Side-chain requirements of a minibinder for a SHOCT domain-containing protein

A site built partly from loops poses a double chemical problem: a binder must cover nonpolar side chains while replacing the hydrogen bonds that exposed backbone and polar groups make with water. Here a 66-residue minibinder was varied against a surface of loops and helices on a SHOCT domain-containing protein from Bacillota.

Target sequence: MIFSENIYIMTDPKIQNVLFSIAQENFQSDETVFLAIKGAFKEYIFVTDRSIYIYKTGFMTGRTFGYSLFQLDHANISSVQLHKNFGGTGYIEIVGIGMQNQKDLSYWSSDKDKNPSRMENMVSFGDISLASEVVKRIRELISKNNSGNYETIHTSEDKFEEIKKFKELLDMDIITKEEFEQKKNELLK

Starting binder: ERLATEEESREAAKMLRRLNRVLGEDKIMRAPYDGGRFNIYFPEEKKVLTFTKEEAEEFYEREKRR

Computed backbone of the complex, before any changes:
Amino acid sequence: MIFSENIYIMTDPKIQNVLFSIAQENFQSDETVFLAIKGAFKEYIFVTDRSIYIYKTGFMTGRTFGYSLFQLDHANISSVQLHKNFGGTGYIEIVGIGMQNQKDLSYWSSDKDKNPSRMENMVSFGDISLASEVVKRIRELISKNNSGNYETIHTSEDKFEEIKKFKELLDMDIITKEEFEQKKNELLK
Amino acid sequence: ERLATEEESREAAKMLRRLNRVLGEDKIMRAPYDGGRFNIYFPEEKKVLTFTKEEAEEFYEREKRR
Repeated sequence: MIFSENIYIMTDPKIQNVLFSIAQENFQSDETVFLAIKGAFKEYIFVTDRSIYIYKTGFMTGRTFGYSLFQLDHANISSVQLHKNFGGTGYIEIVGIGMQNQKDLSYWSSDKDKNPSRMENMVSFGDISLASEVVKRIRELISKNNSGNYETIHTSEDKFEEIKKFKELLDMDIITKEEFEQKKNELLK
Repeated sequence: ERLATEEESREAAKMLRRLNRVLGEDKIMRAPYDGGRFNIYFPEEKKVLTFTKEEAEEFYEREKRR
């Protein structure tokens, strides 16, 4: 798998090490990661050019002796929901096409086995401000993927702006002339 | 526990491209770090190392000369 240069990721290096390890072991070699975030406990959410993934392990998620990897392709995502709890915590819920609101009703159960940390399509957060920012970024990424924005960047005036940015990188000696020419040819055909 | 800013990500991307040019494309991966430092992932070692800008520049210059 590939990490996007503009990846939305946690800054803590210990958390990054876990995120990179999960992605390296579980995602395809041609899959690009645009978001990698740790929630509460051992809960992790990723957005790639293909899917949203939620990885969970550990006792607090009900997975003492293993892990789960929930995957939902972009085309099958119907909504990304933020749920706020009293006291400044919350969770993110990924809802797929054909999923029912009955999962929300099971959350209202007094049964501990139905809390968001145990649900495969939810990620708990101890800080609602972080969860809110993460939801915003996920929605932006899903909007880009569903519209095909990754391909349309190469078909409009944005191509010339991107070429200008790459020229600046060349002038700063960040990329080589060969790299610049290759990218320019890809953008112009 | 926070997300990197766009500026932090942009600075990290500049350093990544420079290092990959001298090391090879699959030798490192990286993400921005708070305070202008660089978190660099070494896939073969499965480790993240934190570099100051000066440390990363020195590393780049050594590899460039090799």

All structures and binding outcomes were computational estimates, and none was measured. Each variant was made from the current lead, initially the starting binder, which had no reliable placement on the target.

(1) What E6L+P43I did, in essence, was boost predicted binding. A defined complex emerged, with Leu6 in the binder's first helix resting against target Asn6 and Tyr8, and Ile43, in a loop, grazing target Gln24. Leucine plausibly suited the aromatic neighbour better than a charged glutamate had, although neither swap was tested alone. This variant became the current lead.

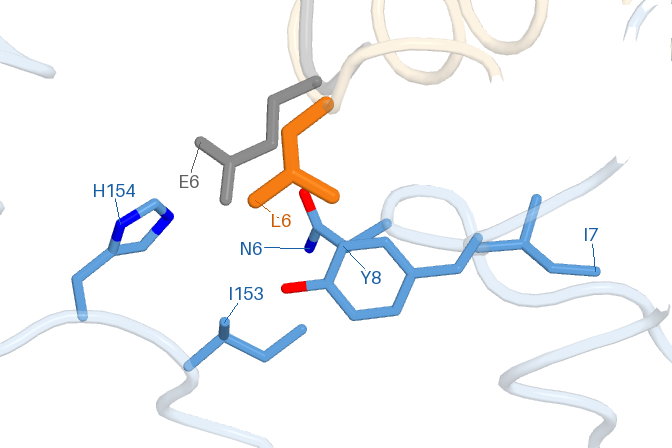
E6L is shown near target Asn6, Ile7 and Tyr8, with the old side chain overlaid in gray, the new one in orange and target residues in blue. Dashes in these pictures mark polar contacts in a single prediction; only those that persist from model to model count as bonds in the text.

(2) As far as modelled binding went, R21S+K46Q+K47M was highly detrimental. In the lead, helical Arg21 formed a salt bridge with target Glu179, while Lys46 and Lys47 on the third strand brushed target Asn17, with Lys46 also near target Glu25. The variant had no dependable placement, perhaps because it shed positive charge near acidic partners.

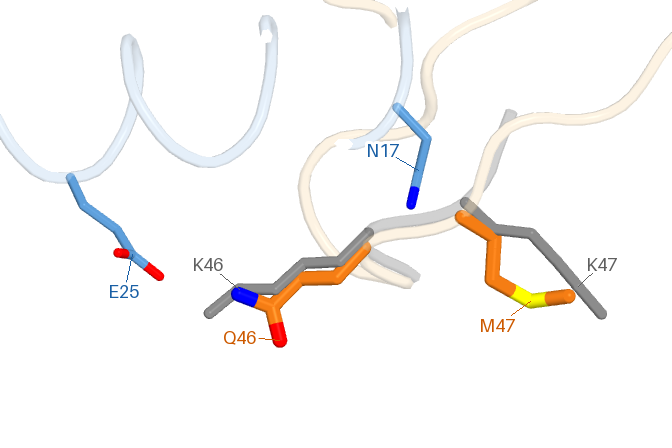
K46Q+K47M is overlaid beside target Asn17 and Glu25.

(3) Predicted binding after E8T+E11V was greatly reduced. Neither glutamate, both in the binder's first helix, had made a consistent contact with the target, so the contacts did not explain why the complex became uncertain.

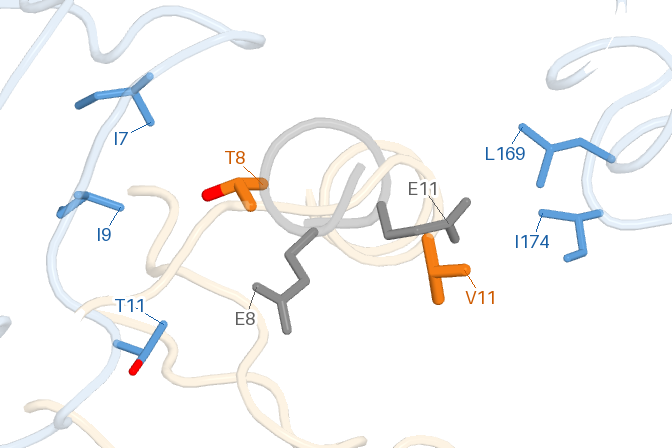
E8T+E11V is overlaid with target Ile7, Ile9 and Thr11 in view.

(4) The computed verdict on R2G+V48W was much weaker binding. The binder's loop residue Arg2 had paired backbone to backbone with target Thr11, and Val48 on the third strand had nestled against target Pro13, Asn17 and Phe20. Glycine may have loosened the loop, or tryptophan crowded the helical patch, but no trustworthy complex remained to distinguish these possibilities.

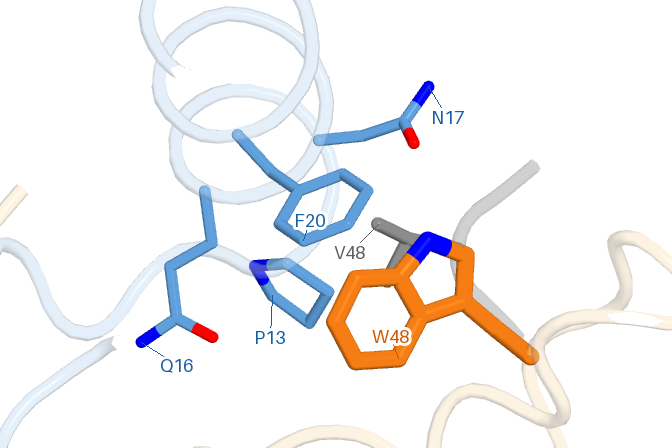
V48W appears with target Pro13, Gln16, Asn17 and Phe20.

(5) With R10K+A13L+V48S, expected binding went down. In the lead's first helix, Arg10 hydrogen-bonded to target Asn6, despite lying near the like-charged target Lys165, and Ala13 lay against target Glu5. The variant could not be placed reliably. Serine may have covered Val48's partly nonpolar patch poorly, though either helix swap could also have been responsible.

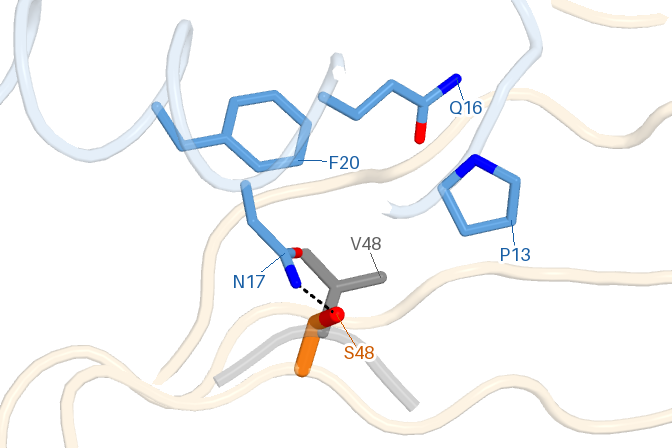
V48S is drawn among target Pro13, Gln16, Asn17 and Phe20.

(6) What A13R+K14F did was sharply reduce predicted binding. The binder's small Ala13 had sat against target Glu5, and Lys14 had only skimmed target Leu169. Although arginine might seem to complement glutamate, and phenylalanine leucine, no clear binding mode survived. One possible reading was that position 13 had little room.

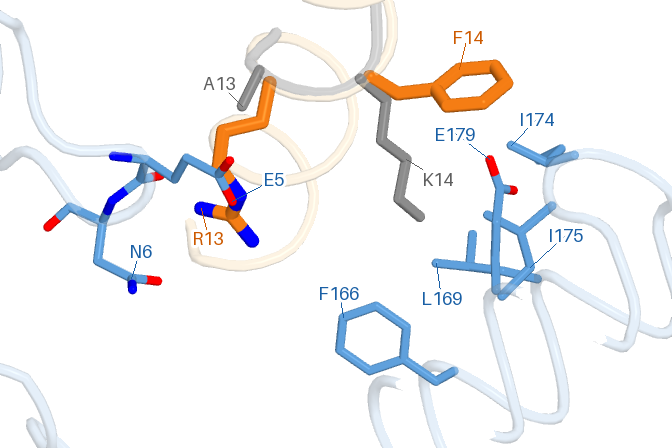
A13R+K14F is overlaid near target Glu5, Asn6 and Leu169.

(7) For modelled binding, R10I+K14Y+N39V was severely detrimental. Asn39, on the binder's second strand, had hydrogen-bonded to the target's Thr11 backbone and Gln16 while also touching its Pro13. The side chains of valine and isoleucine could replace neither these bonds nor that from Arg10 to target Asn6. This probably mattered more to the loss of a defined complex than changing the peripheral Lys14.

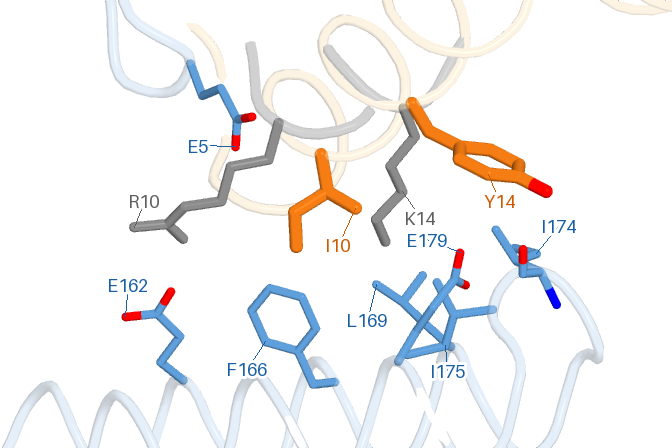
R10I+K14Y is overlaid near target Glu5, Phe166 and Leu169.

(8) Computed binding after L6Y+D34H was far weaker. Binder Leu6 had fitted against target Asn6 and Tyr8, and Asp34, on the first strand, against target Thr11. Both swaps introduced larger, ring-bearing side chains that may have fitted poorly, but the variant's placement was too uncertain to confirm this.

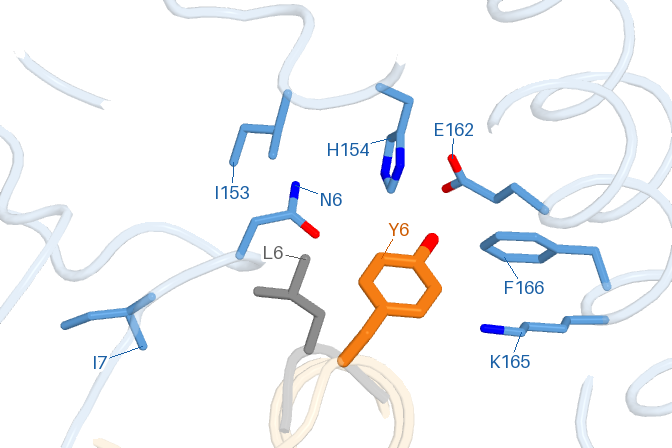
L6Y is overlaid beside target Asn6, Ile7 and His154.

(9) The prediction for L6I+R17Y+K46Y was greatly worsened binding, without a credible docked arrangement. Tyrosine could not reproduce the salt bridge between the binder's helical Arg17 and target Glu5, which offered a likely explanation. The altered branching at position 6 and the replacement of the lightly engaged Lys46 may also have contributed.

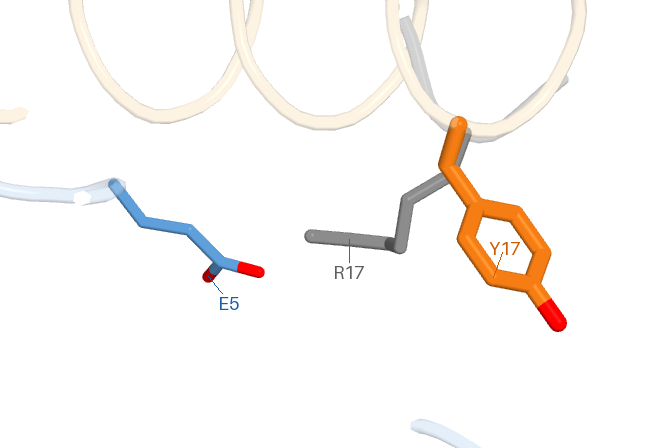
R17Y is overlaid next to target Glu5.

(10) With R2E+L3V+R17K, expected binding fell steeply. Binder Leu3 had lain among target Ile9, Met10, Ile37 and Glu133, a largely nonpolar cluster that valine might not fill. The other swaps reversed the charge at position 2 and shortened the cationic partner of target Glu5. Any of these could have left the complex ill-defined.

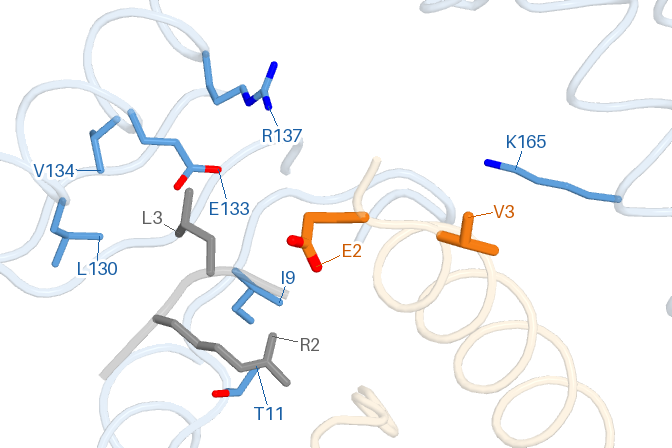
R2E+L3V is overlaid near target Ile9, Thr11 and Glu133.

(11) What L3G+A4S+N39H did was cut predicted binding drastically. Glycine removed the side chain of binder Leu3, and histidine altered the hydrogen-bonding geometry offered by Asn39. Binder Ala4 had bonded to target Ile9 through the backbone, which serine could in principle preserve, so the other swaps seemed likelier reasons why no settled complex was found.

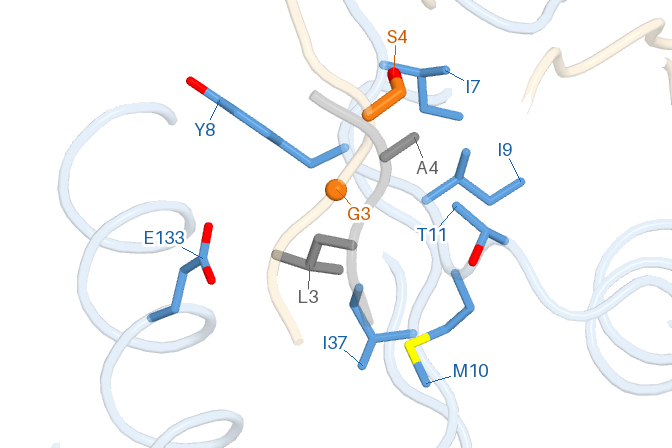
L3G+A4S is overlaid among target Ile9, Met10 and Ile37.

(12) As far as computed binding went, L3M+A4D+A13R was strongly detrimental, leaving the binder's position unresolved. Methionine kept position 3 nonpolar but changed its shape, while aspartate put a charge beside the backbone pairing with target Ile9. Arginine again replaced Ala13 next to target Glu5, consistent with crowding there, though not proof of it.

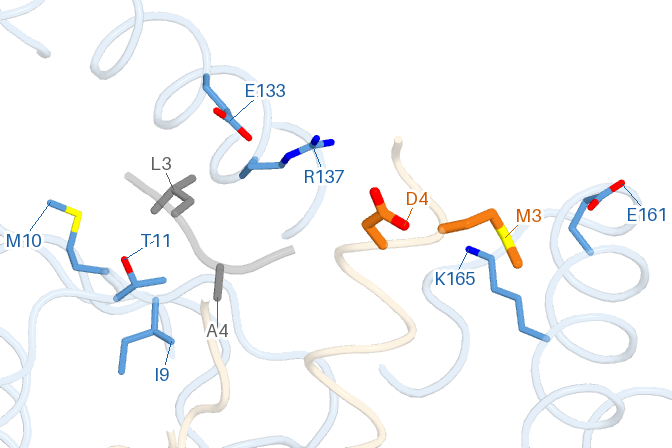
L3M+A4D is overlaid near target Ile9, Met10 and Glu133.

(13) Modelled binding after L6E+R30F was reduced. Position 6 reverted to glutamate, giving up the leucine that met target Asn6 and Tyr8, and phenylalanine replaced Arg30, which had leaned on target Glu5 from the binder's first strand. As with the starting binder, no firm placement emerged, suggesting a preference for Leu6 without isolating it.

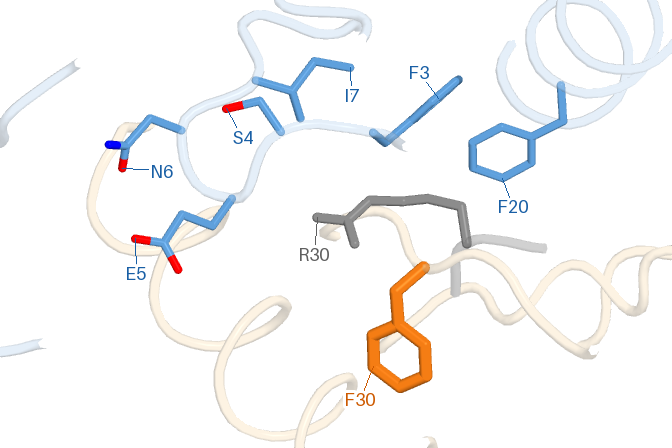
R30F appears with target Phe3, Glu5 and Phe20.

(14) The computed verdict on R30M+Y33D+V48M was greatly improved binding. Binder Met48 kept valine's contacts with target Pro13, Asn17 and Phe20 and also reached Gln16, suggesting that a long, flexible side chain suited this helical face. On the first strand, Met30 exchanged arginine's contact with target Glu5 for glancing ones with Phe3 and Phe20. Asp33 lightly met target Thr11 and Pro13, where tyrosine had lacked a steady partner. Binder Arg2 stopped packing against target Thr11 but retained its backbone bond. No single swap could be credited, and all were carried forward in the current lead.

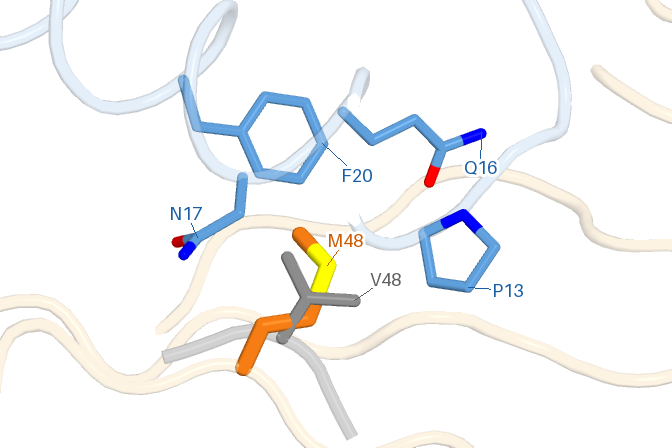
V48M is shown beside target Pro13, Gln16, Asn17 and Phe20.

(15) With Y41M+M48L, predicted binding dropped a long way. Tyr41, on the binder's second strand, and Met48 had both rested on target Phe20. The variant docked differently, with Met41 against target Tyr107 and Trp108, and Leu48 against target Phe86. Hydrophobicity alone was apparently insufficient to preserve the fit around Phe20.

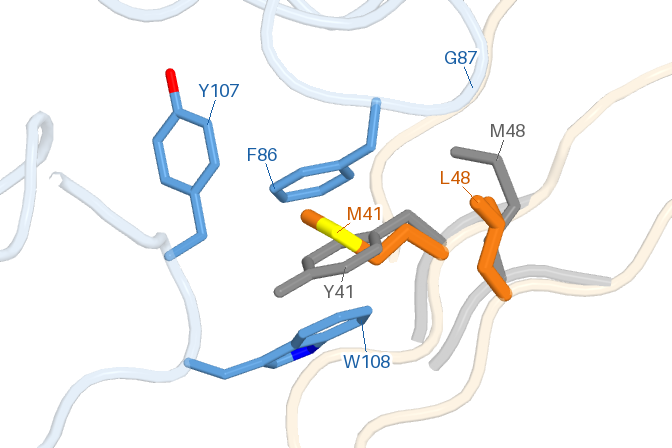
Y41M+M48L is shown near target Phe86, Tyr107 and Trp108, with the old binder overlaid.

The best design overall was variant 14, which carried E6L+R30M+Y33D+P43I+V48M. It had a confidently modelled interface and was predicted to bind far better than the starting binder.

Final binder: ERLATLEESREAAKMLRRLNRVLGEDKIMMAPDDGGRFNIYFIEEKKMLTFTKEEAEEFYEREKRR

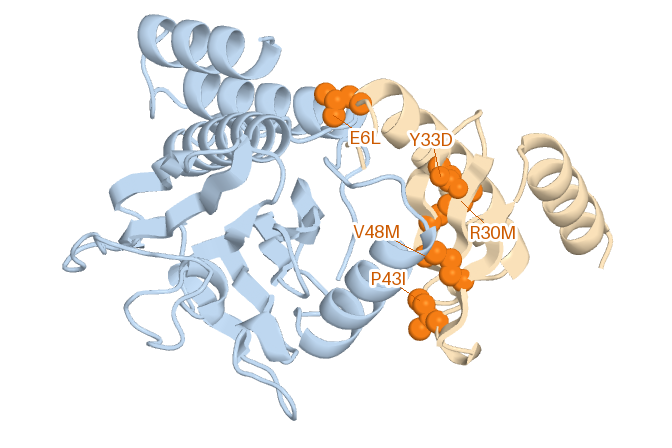
The whole final complex is shown with the target in pale blue, the binder in pale orange and side chains that differ from the start as orange spheres.

The predictions favoured a binder that followed the target's N-terminal loop with hydrogen bonds: from the backbones of Arg2 and Ala4 to target Thr11 and Ile9, from Ser9 to the backbone of target Ile7, and from Arg10 to target Glu5 and Asn6. Leucines at binder positions 3 and 6 supplied nonpolar cover, the former for target Ile9 and Ile37 and the latter for Tyr8. Target Glu5 was met by a small Ala13 and a salt-bridging Arg17.

Around the target's helix, the favoured arrangement combined a hydrogen-bonding Asn39 at target Gln16 with nonpolar or aromatic Met29, Ala31, Tyr41 and Met48 around target Phe20, and Ile43 against target Gln24. Because swaps always came in groups, the cautions remained inferences. The predictions disfavoured variants that replaced either leucine, enlarged Ala13, altered Arg10, Arg17 or Asn39, placed tryptophan or serine at position 48, or exchanged Tyr41 and Met48 together for methionine and leucine.